Scientist: What is the target, and where does the binder sit?

Colleague: It is a Nudix hydrolase domain-containing protein from Chloroflexota. The binder, an antibody Fv, is modelled against a largely hydrophobic stretch of strands and the helices and loops beside it.

Scientist: Here is the target sequence: MPQRDIRYQAAIVRDHHVLLVKVYDRTNGHQFWIFPGGGREPDEDAEACVRREVHEETSLTVIVERLLWVTPDIPEGGYTWLHTYLCRVVTGEARPGSDPDDAHDELATIRDVAWFDLRDPAQWNPELAAAKATPPLLHQLRSLLGYAS

And the starting Fv, numbered sequentially along each chain: VH: QVQLPESGPRLVKPSETLSLTCSVSGESDFWLNASWTWIRQHPGKGLEWIGNIYLLGITHYSPSLKTRLTISIDTSKNQFYLRLNSATAADTAVYYCARIDLLVSDEVTLPEGMRVWGQGTTVTVSS VL: DIVMTQSPLSLPVTPGEPASISCRSSQSLLYSYGYNLLDWYLQKPGQSPQLLIYLASKRDSGVPDRFSGSGSGTYFTLKISRVEAEDVGVYYCMQSFQLPHTFGQGTKVEIK

Co-folded model of the target and the binder:
């Protein structure tokens, strides 16, 4: 049966760049770039979930501006749905989460964070360009924010 | 006023591929927050869900058709497609495309029914 | 597969009178947060189906308020408070709770 879980994730946009995190999936050994995010905790609303996951994974404090889209996750993903929110940085500089108490996700870890220029997909690194899910979503983000004209 | 006209050959020979195009037009040709669906209706019969597709190319197929069925999307042309290989007379039907909008809240994503339908196109599979 | 059973399959009506159609699912359609994943459609003669009710009880925009949906779990009802001549056609319930999505057999509503 398909999972009914939702991944709440952030499109954090600053200075024409979007922030992605690189995760290592211990179940298959693959690394890939994805929007920061994760699952909601009990009694947590969607925006609180996004803010918490962003802080845990990237060290940034953000505000959530609006929901951008929903779509099913790919079969290799761990969720049924992806909910992606536009976010703006309030404080902080992006760096991988380094809190020793965040080992609860024993199947995946954050390896890196990076800003990707929405104006120039040709300059995205080869690892991102080869990913299955993230580049199509980045192109939709570019279109929604006016970079694809 | 979203419109979803279906197009494609109305007569298909047995063993050949049934191919249809659904063109998306109007104010809501945006592919996000929606599921894009094919439905068919055999002569004198009820409605049958065939499958759907989402923006990322993720598809779901009716198990009875899965081995012969391909649904695909081309957002640059505002179209999605149905291909059904190895057609037989049993595939004779009216084919509809439809859009389901997704209701999104803090806690759930839910389908809000097939709110927009094409006009339907009759495909006959016959020698 | 979830089997959807409609009753009656044929419903002759007199304009101005109420009508009621039931739909029973072989499994509960009750999803998280109290949502029932059941829709009602009308297919008028010679036309494409049109959505009437979604999430068991929510009337789609532009659907007259004489149509209402109710029910939860495995049993659902569509009611027409006063049938009009334009309401003739075949009514279908459909579940979107699990794949494959499935329709009821249809209820043909005709004027006596």
């Amino acid at each position: 049966m398909p999972q009914r879980d939702i991944r709440y994730q952030a499109a954090i946009v600053r200075d024409h760049h979007v922030l992605l995190v690189k995760v290592y999936d211990r179940t298959n050994g693959h690394q890939f770039w994805i929007f920061p995010g994760g699952g909601r905790e009990p009694d947590e609303d969607a925006e609180a979930c996004v803010r918490r996951e962003v802080h845990e994974e990237t060290s940034l404090t953000v505000i959530v501006e609006r929901l951008l889209w929903v779509t099913p996750d790919i079969p290799e993903g761990g969720y049924t749905w992806l909910h992606t929110y536009l976010c703006r940085v309030v404080t902080g500089e992006a760096r991988p989460g380094s809190d020793p108490d965040d080992a609860h996700d024993e199947l995946a870890t954050i390896r890196d964070v990076a800003w990707f220029d929405l104006r120039d997909p040709a300059q995205w690194n080869p690892e991102l360009a080869a990913a299955k899910a993230t580049p199509p979503l980045l192109h939709q983000l570019r279109s929604l924010l006016g970079y694809a004209s | 006023q979203v419109q979803l006209p279906e197009s494609g050959p109305r007569l298909v020979k047995p063993s050949e591929t049934l191919s249809l195009t659904c063109s998306v037009s109007g104010e809501s040709d945006f592919w996000l927050n929606a599921s894009w669906t094919w439905i068919r209706q055999h002569p004198g019969k009820g409605l049958e869900w065939i499958g759907n597709i989402y923006l990322l190319g993720i598809t779901h197929y009716s198990p009875s058709l899965k081995t012969r069925l391909t649904i695909s999307i081309d957002t640059s042309k505002n179209q999605f497609y149905l291909r059904l290989n190895s057609a037989t007379a049993a595939d004779t039907a009216v084919y509809y495309c439809a859009r389901i909008d997704l209701l999104v809240s803090d806690e759930v994503t839910l389908p809000e029914g097939m709110r927009v339908w094409g006009q339907g196109t009759t495909v006959t599979v016959s020698s | 597969d979830i089997v959807m059973t409609q009753s009656p399959l044929s419903l002759p009506v007199t304009p101005g009178e109420p009508a009621s159609i039931s739909c029973r699912s072989s499994q509960s359609l009750l999803y998280s947060y109290g949502y029932n994943l059941l829709d009602w459609y009308l297919q008028k003669p010679g036309q494409s189906p049109q959505l009437l009710i979604y999430l068991a009880s929510k009337r789609d925009s532009g659907v007259p308020d004489r149509f209402s949906g109710s029910g939860s779990g495995t049993y659902f009802t569509l009611k027409i408070s006063r049938v009009e001549a334009e309401d003739v056609g075949v009514y279908y319930c459909m579940q979107s709770f699990q794949l494959p999505h499935t329709f009821g057999q249809g209820t043909k509503v005709e004027i006596k």

Colleague: The structures and binding effects are all computed estimates that only experiments could confirm. Each mutant is compared with the incumbent, the best design so far.

Scientist: Suppose heavy-chain L32M/Y54M is introduced. What happens to binding?

Colleague: It is predicted to weaken. In CDR-H1, L32 lies against target W69, Q140 and L144, and methionine loses L144. In CDR-H2, M54 still meets target P72 and W81, though perhaps less snugly than an aromatic ring. Either mutation could be responsible.

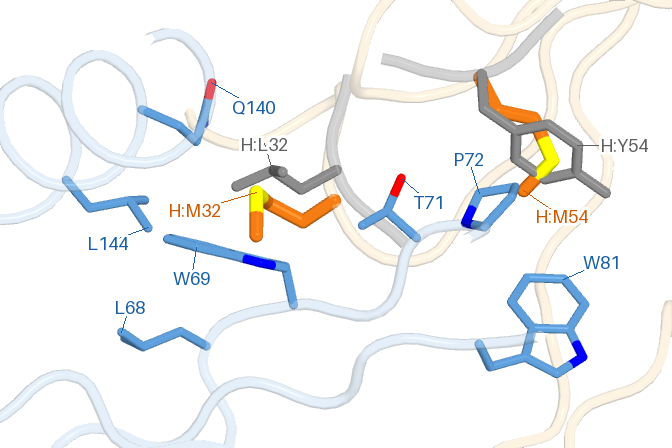
Heavy-chain L32M/Y54M near target W69, P72, W81 and L144, with old side chains gray, new ones orange and target residues blue. The close-ups each come from a single predicted structure, whose polar contacts are dashed; the text follows the consensus of the predictions, so the two can differ.

Scientist: Does heavy-chain L32I/L102R/T109Y with light-chain Y31F weaken or strengthen the association?

Colleague: It greatly weakens the predicted association, and no reliable pose emerges. In the incumbent's CDR-H3, L102 covers target V70 and W81, while T109 hydrogen-bonds to target H83. Charge and bulk may suit that patch poorly.

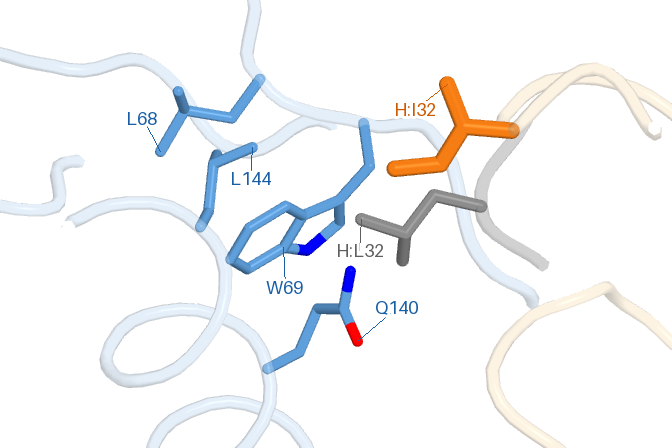
Heavy-chain L32I beside target W69, Q140 and L144.

Scientist: Heavy-chain L55V/L102K would impair recognition. True?

Colleague: True, by prediction. The shorter V55 only grazes target Q140, and K102 keeps target W81 but loses V70. Heavy-chain L32 and N33 also lose some packing. Both mutations plausibly reduce hydrophobic coverage.

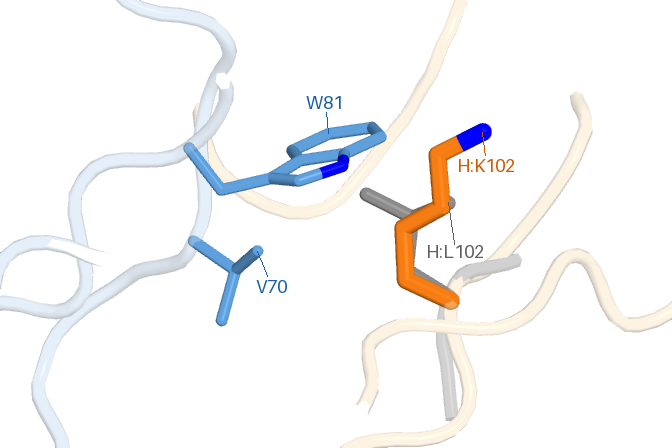
Heavy-chain L102K beside target V70 and W81.

Scientist: Suppose the binder carries heavy-chain L56R/D106L/V108W/T109S. What then?

Colleague: Predicted binding falls sharply, with the placement uncertain. L56 normally rests on target P136 and L137, unpromising partners for arginine. The other mutations alter the CDR-H3 segment near target I6, Y8 and H83, so blame cannot be assigned.

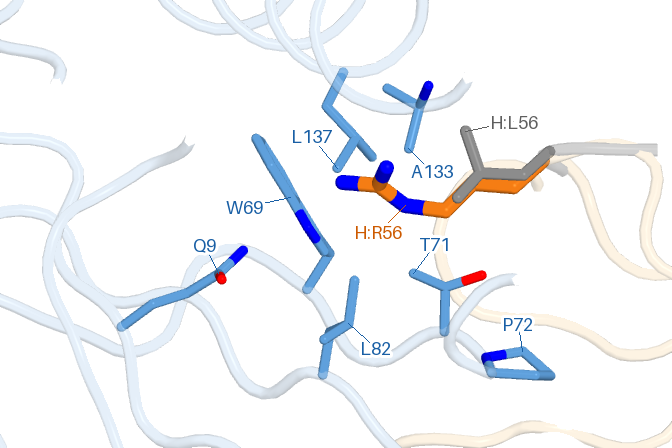
Heavy-chain L56R, overlaid on the incumbent's pose, near target T71, P72 and L137.

Scientist: Does heavy-chain L102F/T109D weaken or strengthen binding?

Colleague: It weakens it in the model. F102 touches target W81 but, like lysine, loses V70, so shape may matter here as well as hydrophobicity. D109 retains threonine's contacts with target W81 and H83, though partly burying a charge could be costly.

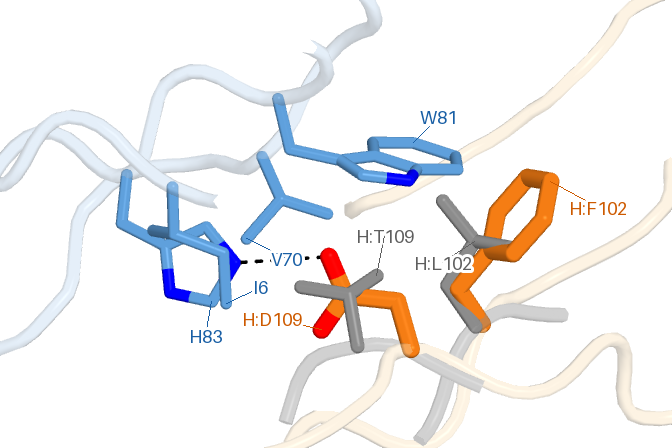
Heavy-chain L102F/T109D with target V70, W81 and H83.

Scientist: Heavy-chain Y54Q/L56F/S105N with light-chain Y33H would impair recognition. True?

Colleague: True, and the predicted loss is large. Glutamine removes the ring lying against target P72 and W81, but with four mutations and no dependable pose, that is only one candidate explanation.

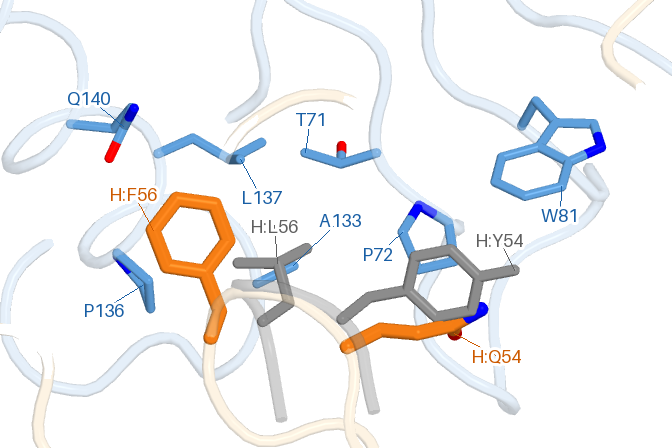
Heavy-chain Y54Q/L56F near target P72, W81, P136 and L137.

Scientist: Suppose heavy-chain N33H and light-chain Y33Q go in. What happens?

Colleague: Little change is expected. Heavy-chain N33 touches target W69 and hydrogen-bonds to the V70 backbone, whereas histidine merely brushes target L67 and V70. Light-chain position 33 has no steady contact either way. The contacts do not explain this tolerance, and the incumbent stays.

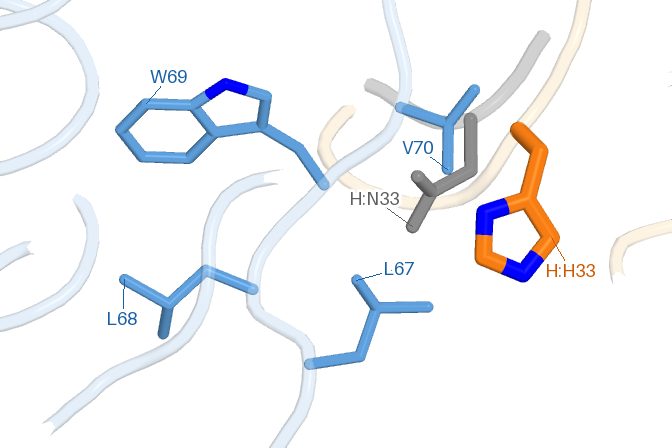
Heavy-chain N33H beside target L67, W69 and V70.

Scientist: Does heavy-chain F30Y/L32F/Y54L with light-chain Y31N loosen or tighten the association?

Colleague: It loosens the modelled association considerably, leaving no trustworthy pose. Of the replaced residues, only heavy-chain L32 and Y54 make steady contacts. Phenylalanine might crowd target W69, while leucine offers target W81 no flat face.

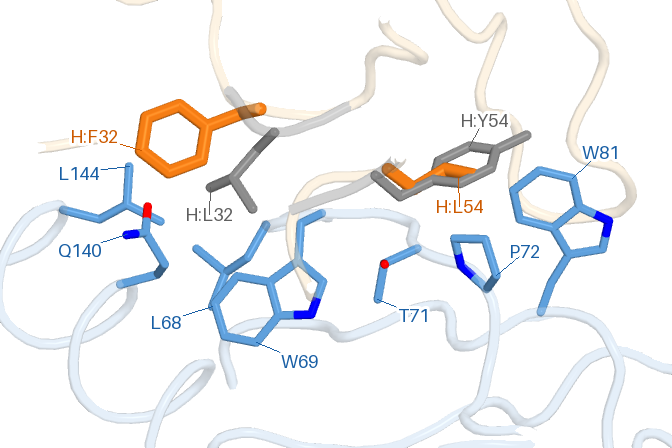
Heavy-chain L32F/Y54L, overlaid on the incumbent's pose, near target W69, P72 and W81.

Scientist: Heavy-chain Y54G with light-chain Y31P would impair recognition. Is that so?

Colleague: Yes, severely in the prediction, and the pose is unresolved. Glycine removes the whole side chain facing target P72 and W81. Light-chain Y31 has no steady contact, but proline could distort its loop.

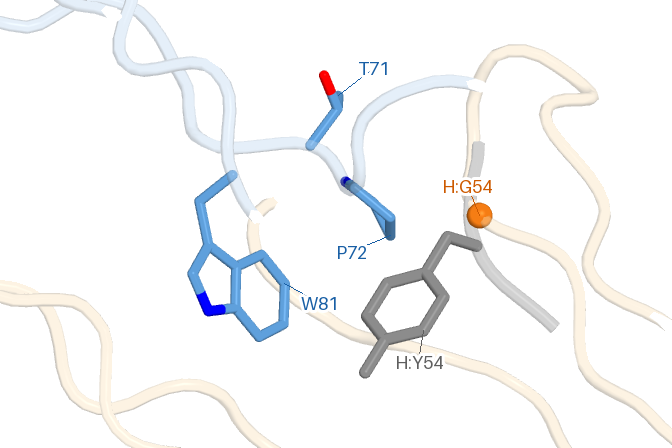
Heavy-chain Y54G beside target T71, P72 and W81.

Scientist: Suppose we consider heavy-chain L55Y/L56F/I58E with light-chain Y31F. How does binding respond?

Colleague: It is expected to weaken, and the new contacts are uncertain. I58 ordinarily sits on target P72 and I74, where glutamate would find no complementary charge. The two larger CDR-H2 side chains may also contribute.

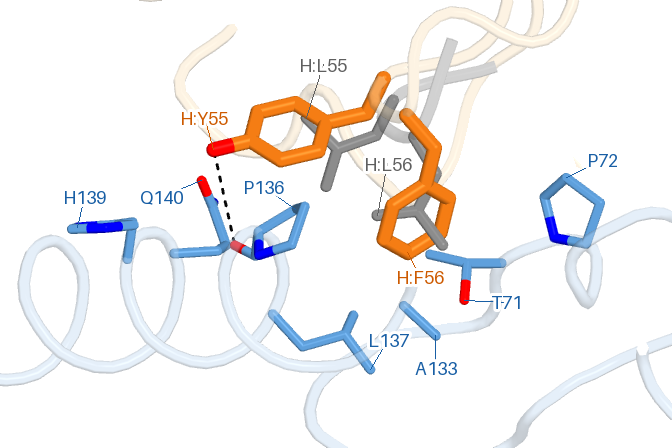
Heavy-chain L55Y/L56F near target P136, L137 and Q140.

Scientist: Does heavy-chain F30H/Y54M/V108M/T109M weaken or strengthen the association?

Colleague: The computed association is much weaker, with no settled pose. Methionine can supply neither Y54's ring against target P72 and W81 nor T109's hydroxyl near target H83, and both losses may matter.

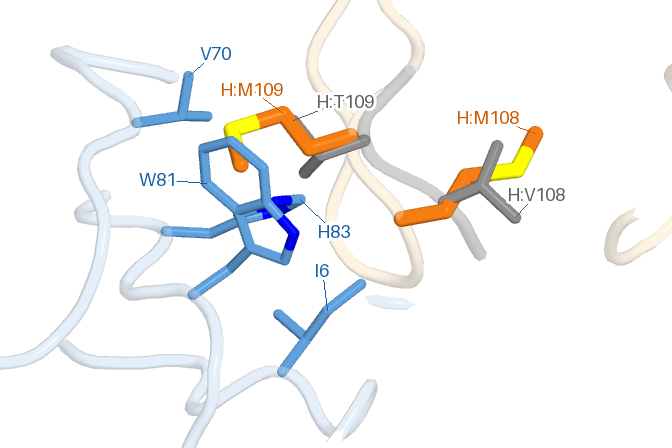
Heavy-chain V108M/T109M, overlaid on the incumbent's pose, near target I6, W81 and H83.

Scientist: Heavy-chain L56Y/V104I would impair recognition. True?

Colleague: Not true; predicted recognition improves, and this mutant replaces the starting design as incumbent. Position 56 trades target P136 and L137 for Q140, while I104 keeps target V70 but leaves L67. Heavy-chain H60 now reaches target P72, and light-chain Y31 hydrogen-bonds to target D5, although heavy-chain L32 and N33 lose some packing. The gain may come from the whole interface resettling.

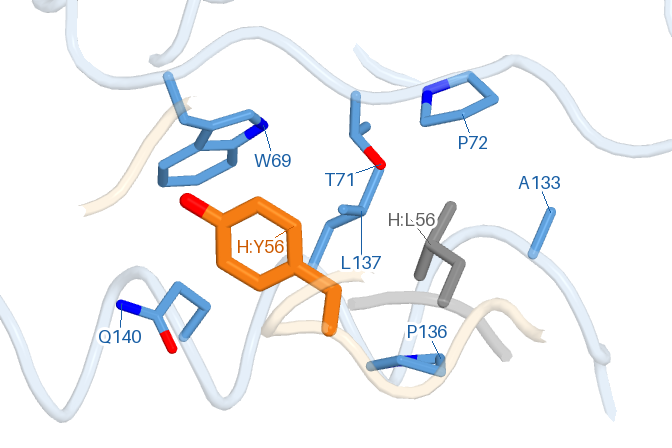
Heavy-chain L56Y among target P136, L137 and Q140.

Scientist: Suppose heavy-chain L55F and light-chain S32R are added. What happens?

Colleague: Predicted binding hardly changes, so the incumbent stays. F55 rests on target Q140, which leucine only grazes in the incumbent. R32 turns serine's faint contact with target D5 into a salt bridge and hydrogen-bonds to the target Q3 backbone. Heavy-chain Y56 gains a bond to the target P72 backbone, but light-chain Y33 loses one to target R40, perhaps offsetting the gains.

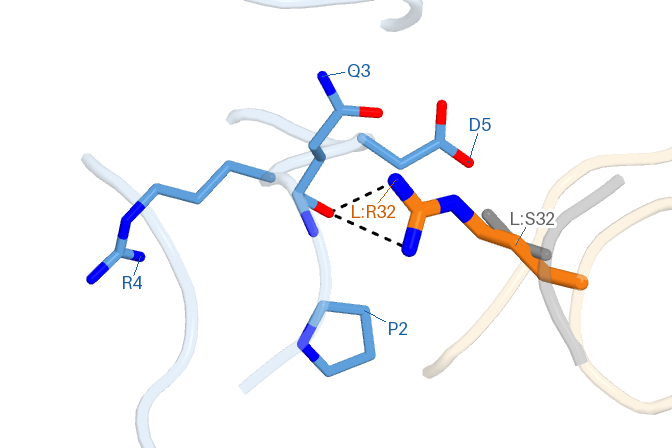
Light-chain S32R beside target Q3 and D5.

Scientist: Does heavy-chain Y56L/V108L weaken or strengthen binding?

Colleague: It is predicted to weaken it. The restored L56 contacts target T71 and L137 instead of Q140. L108 skims target I6, as valine does, but no longer D5. Since position 108 is peripheral, losing tyrosine seems the likelier cause.

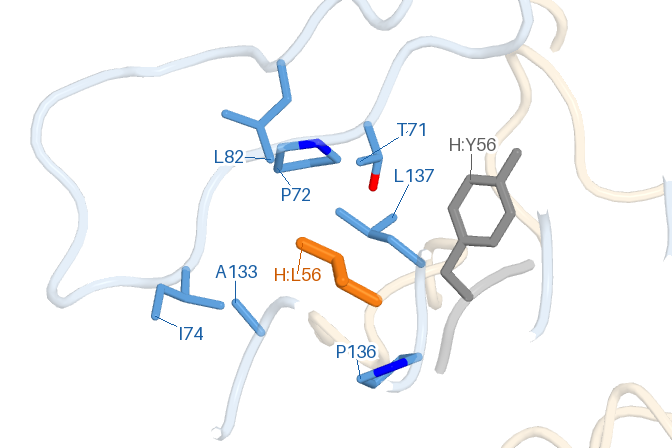
Heavy-chain Y56L near target T71, P136 and L137.

Scientist: Heavy-chain N33V/I58V/S105I with light-chain Y31W would impair recognition. True?

Colleague: True; the model shows a large loss and cannot place the binder reliably. In the incumbent, heavy-chain N33 hydrogen-bonds to the target V70 backbone and light-chain Y31 to target D5. Both bonds may be lost, along with heavy-chain I58's packing against target T71.

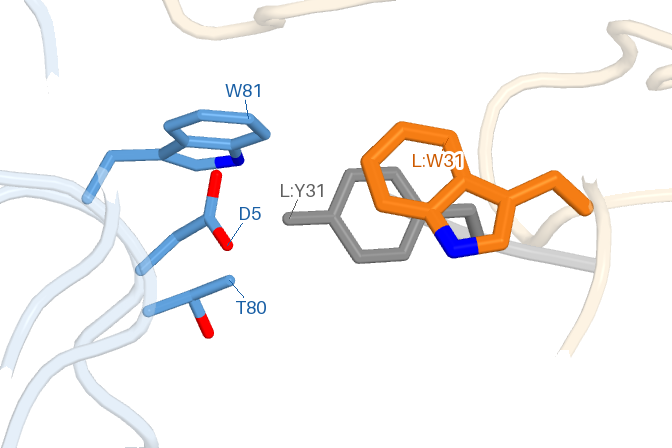
Light-chain Y31W near target D5, T80 and W81.

Scientist: Suppose the change is heavy-chain N33S/I104V. What follows?

Colleague: Weaker binding is expected. Serine, perhaps too short, loses asparagine's hydrogen bond to the target V70 backbone, although heavy-chain L32 gains a backbone bond there. V104 still contacts target V70, with one carbon fewer to bury.

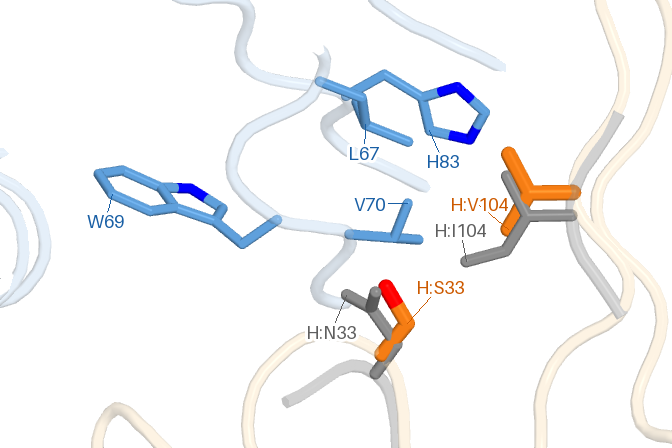
Heavy-chain N33S/I104V beside target L67, W69 and V70.

Scientist: Does heavy-chain S35A/L55F/Y56N with light-chain S32R weaken or strengthen the association?

Colleague: It greatly strengthens the predicted association and becomes the incumbent. Where L55 grazes target Q140, F55 nestles among W69, T71, L137 and Q140. N56 leaves target Q140 for T71 and hydrogen-bonds to the P72 backbone. Light-chain R32 forms a salt bridge with target D5, while heavy-chain position 35 still has no steady contact. Heavy-chain L32 regains target W69, and heavy-chain I58 regains P72 and I74, although heavy-chain H60 loses target P72 and light-chain Y33 loses its bond to target R40.

Heavy-chain L55F with light-chain S32R is neutral by itself, so Y56N, S35A or both make the difference. Plausibly, the smaller asparagine leaves room for the neighbouring phenylalanine.

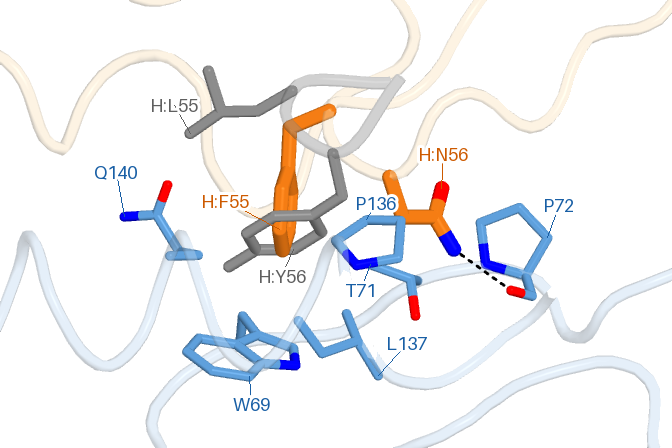
Heavy-chain L55F/Y56N among target W69, T71, P72, L137 and Q140.

Scientist: Which design is best overall?

Colleague: This one, predicted to bind far better than the start. It carries heavy-chain S35A/L55F/L56N/V104I and light-chain S32R: VH: QVQLPESGPRLVKPSETLSLTCSVSGESDFWLNAAWTWIRQHPGKGLEWIGNIYFNGITHYSPSLKTRLTISIDTSKNQFYLRLNSATAADTAVYYCARIDLLISDEVTLPEGMRVWGQGTTVTVSS VL: DIVMTQSPLSLPVTPGEPASISCRSSQSLLYRYGYNLLDWYLQKPGQSPQLLIYLASKRDSGVPDRFSGSGSGTYFTLKISRVEAEDVGVYYCMQSFQLPHTFGQGTKVEIK

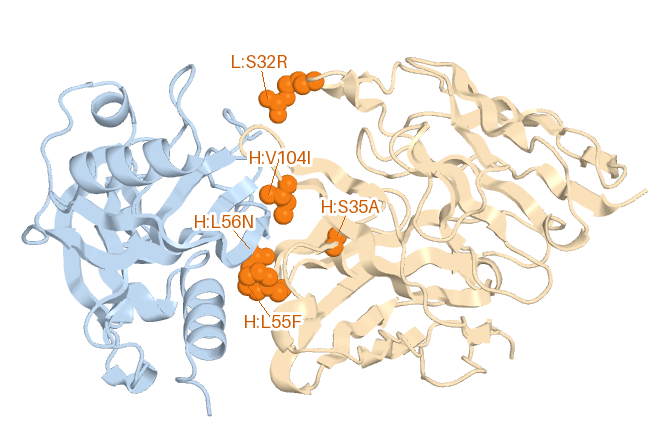
The final complex, with the target pale blue, the binder pale orange and side chains differing from the start as orange spheres.

Scientist: So what does this target want from a binder?

Colleague: The predictions favor hydrophobic packing supported by compact hydrogen-bonding residues. On the heavy chain, that means aromatic Y54 against target P72 and W81, and F55 between target W69 and L137, paired with a small polar N56 reaching the P72 backbone. Aliphatic side chains complete the cover: L32 on target W69 and L144, I58 on target P72 and I74, L102 on target W81, and I104 on target V70.

Heavy-chain N33, D106 and T109 hydrogen-bond to target V70, Y8 and H83 respectively, D106 through its backbone, though histidine appears tolerated at 33. A positive light-chain R32 complements target D5, without evidence of helping alone.

The predictions disfavor mutants that remove the ring at heavy-chain 54, replace heavy-chain L32 or T109, or put charge at heavy-chain 56, 58 or 102, although each such change comes with others. They favor choosing heavy-chain 55 and 56 together, since a large side chain seems to pay off when its neighbour leaves it room.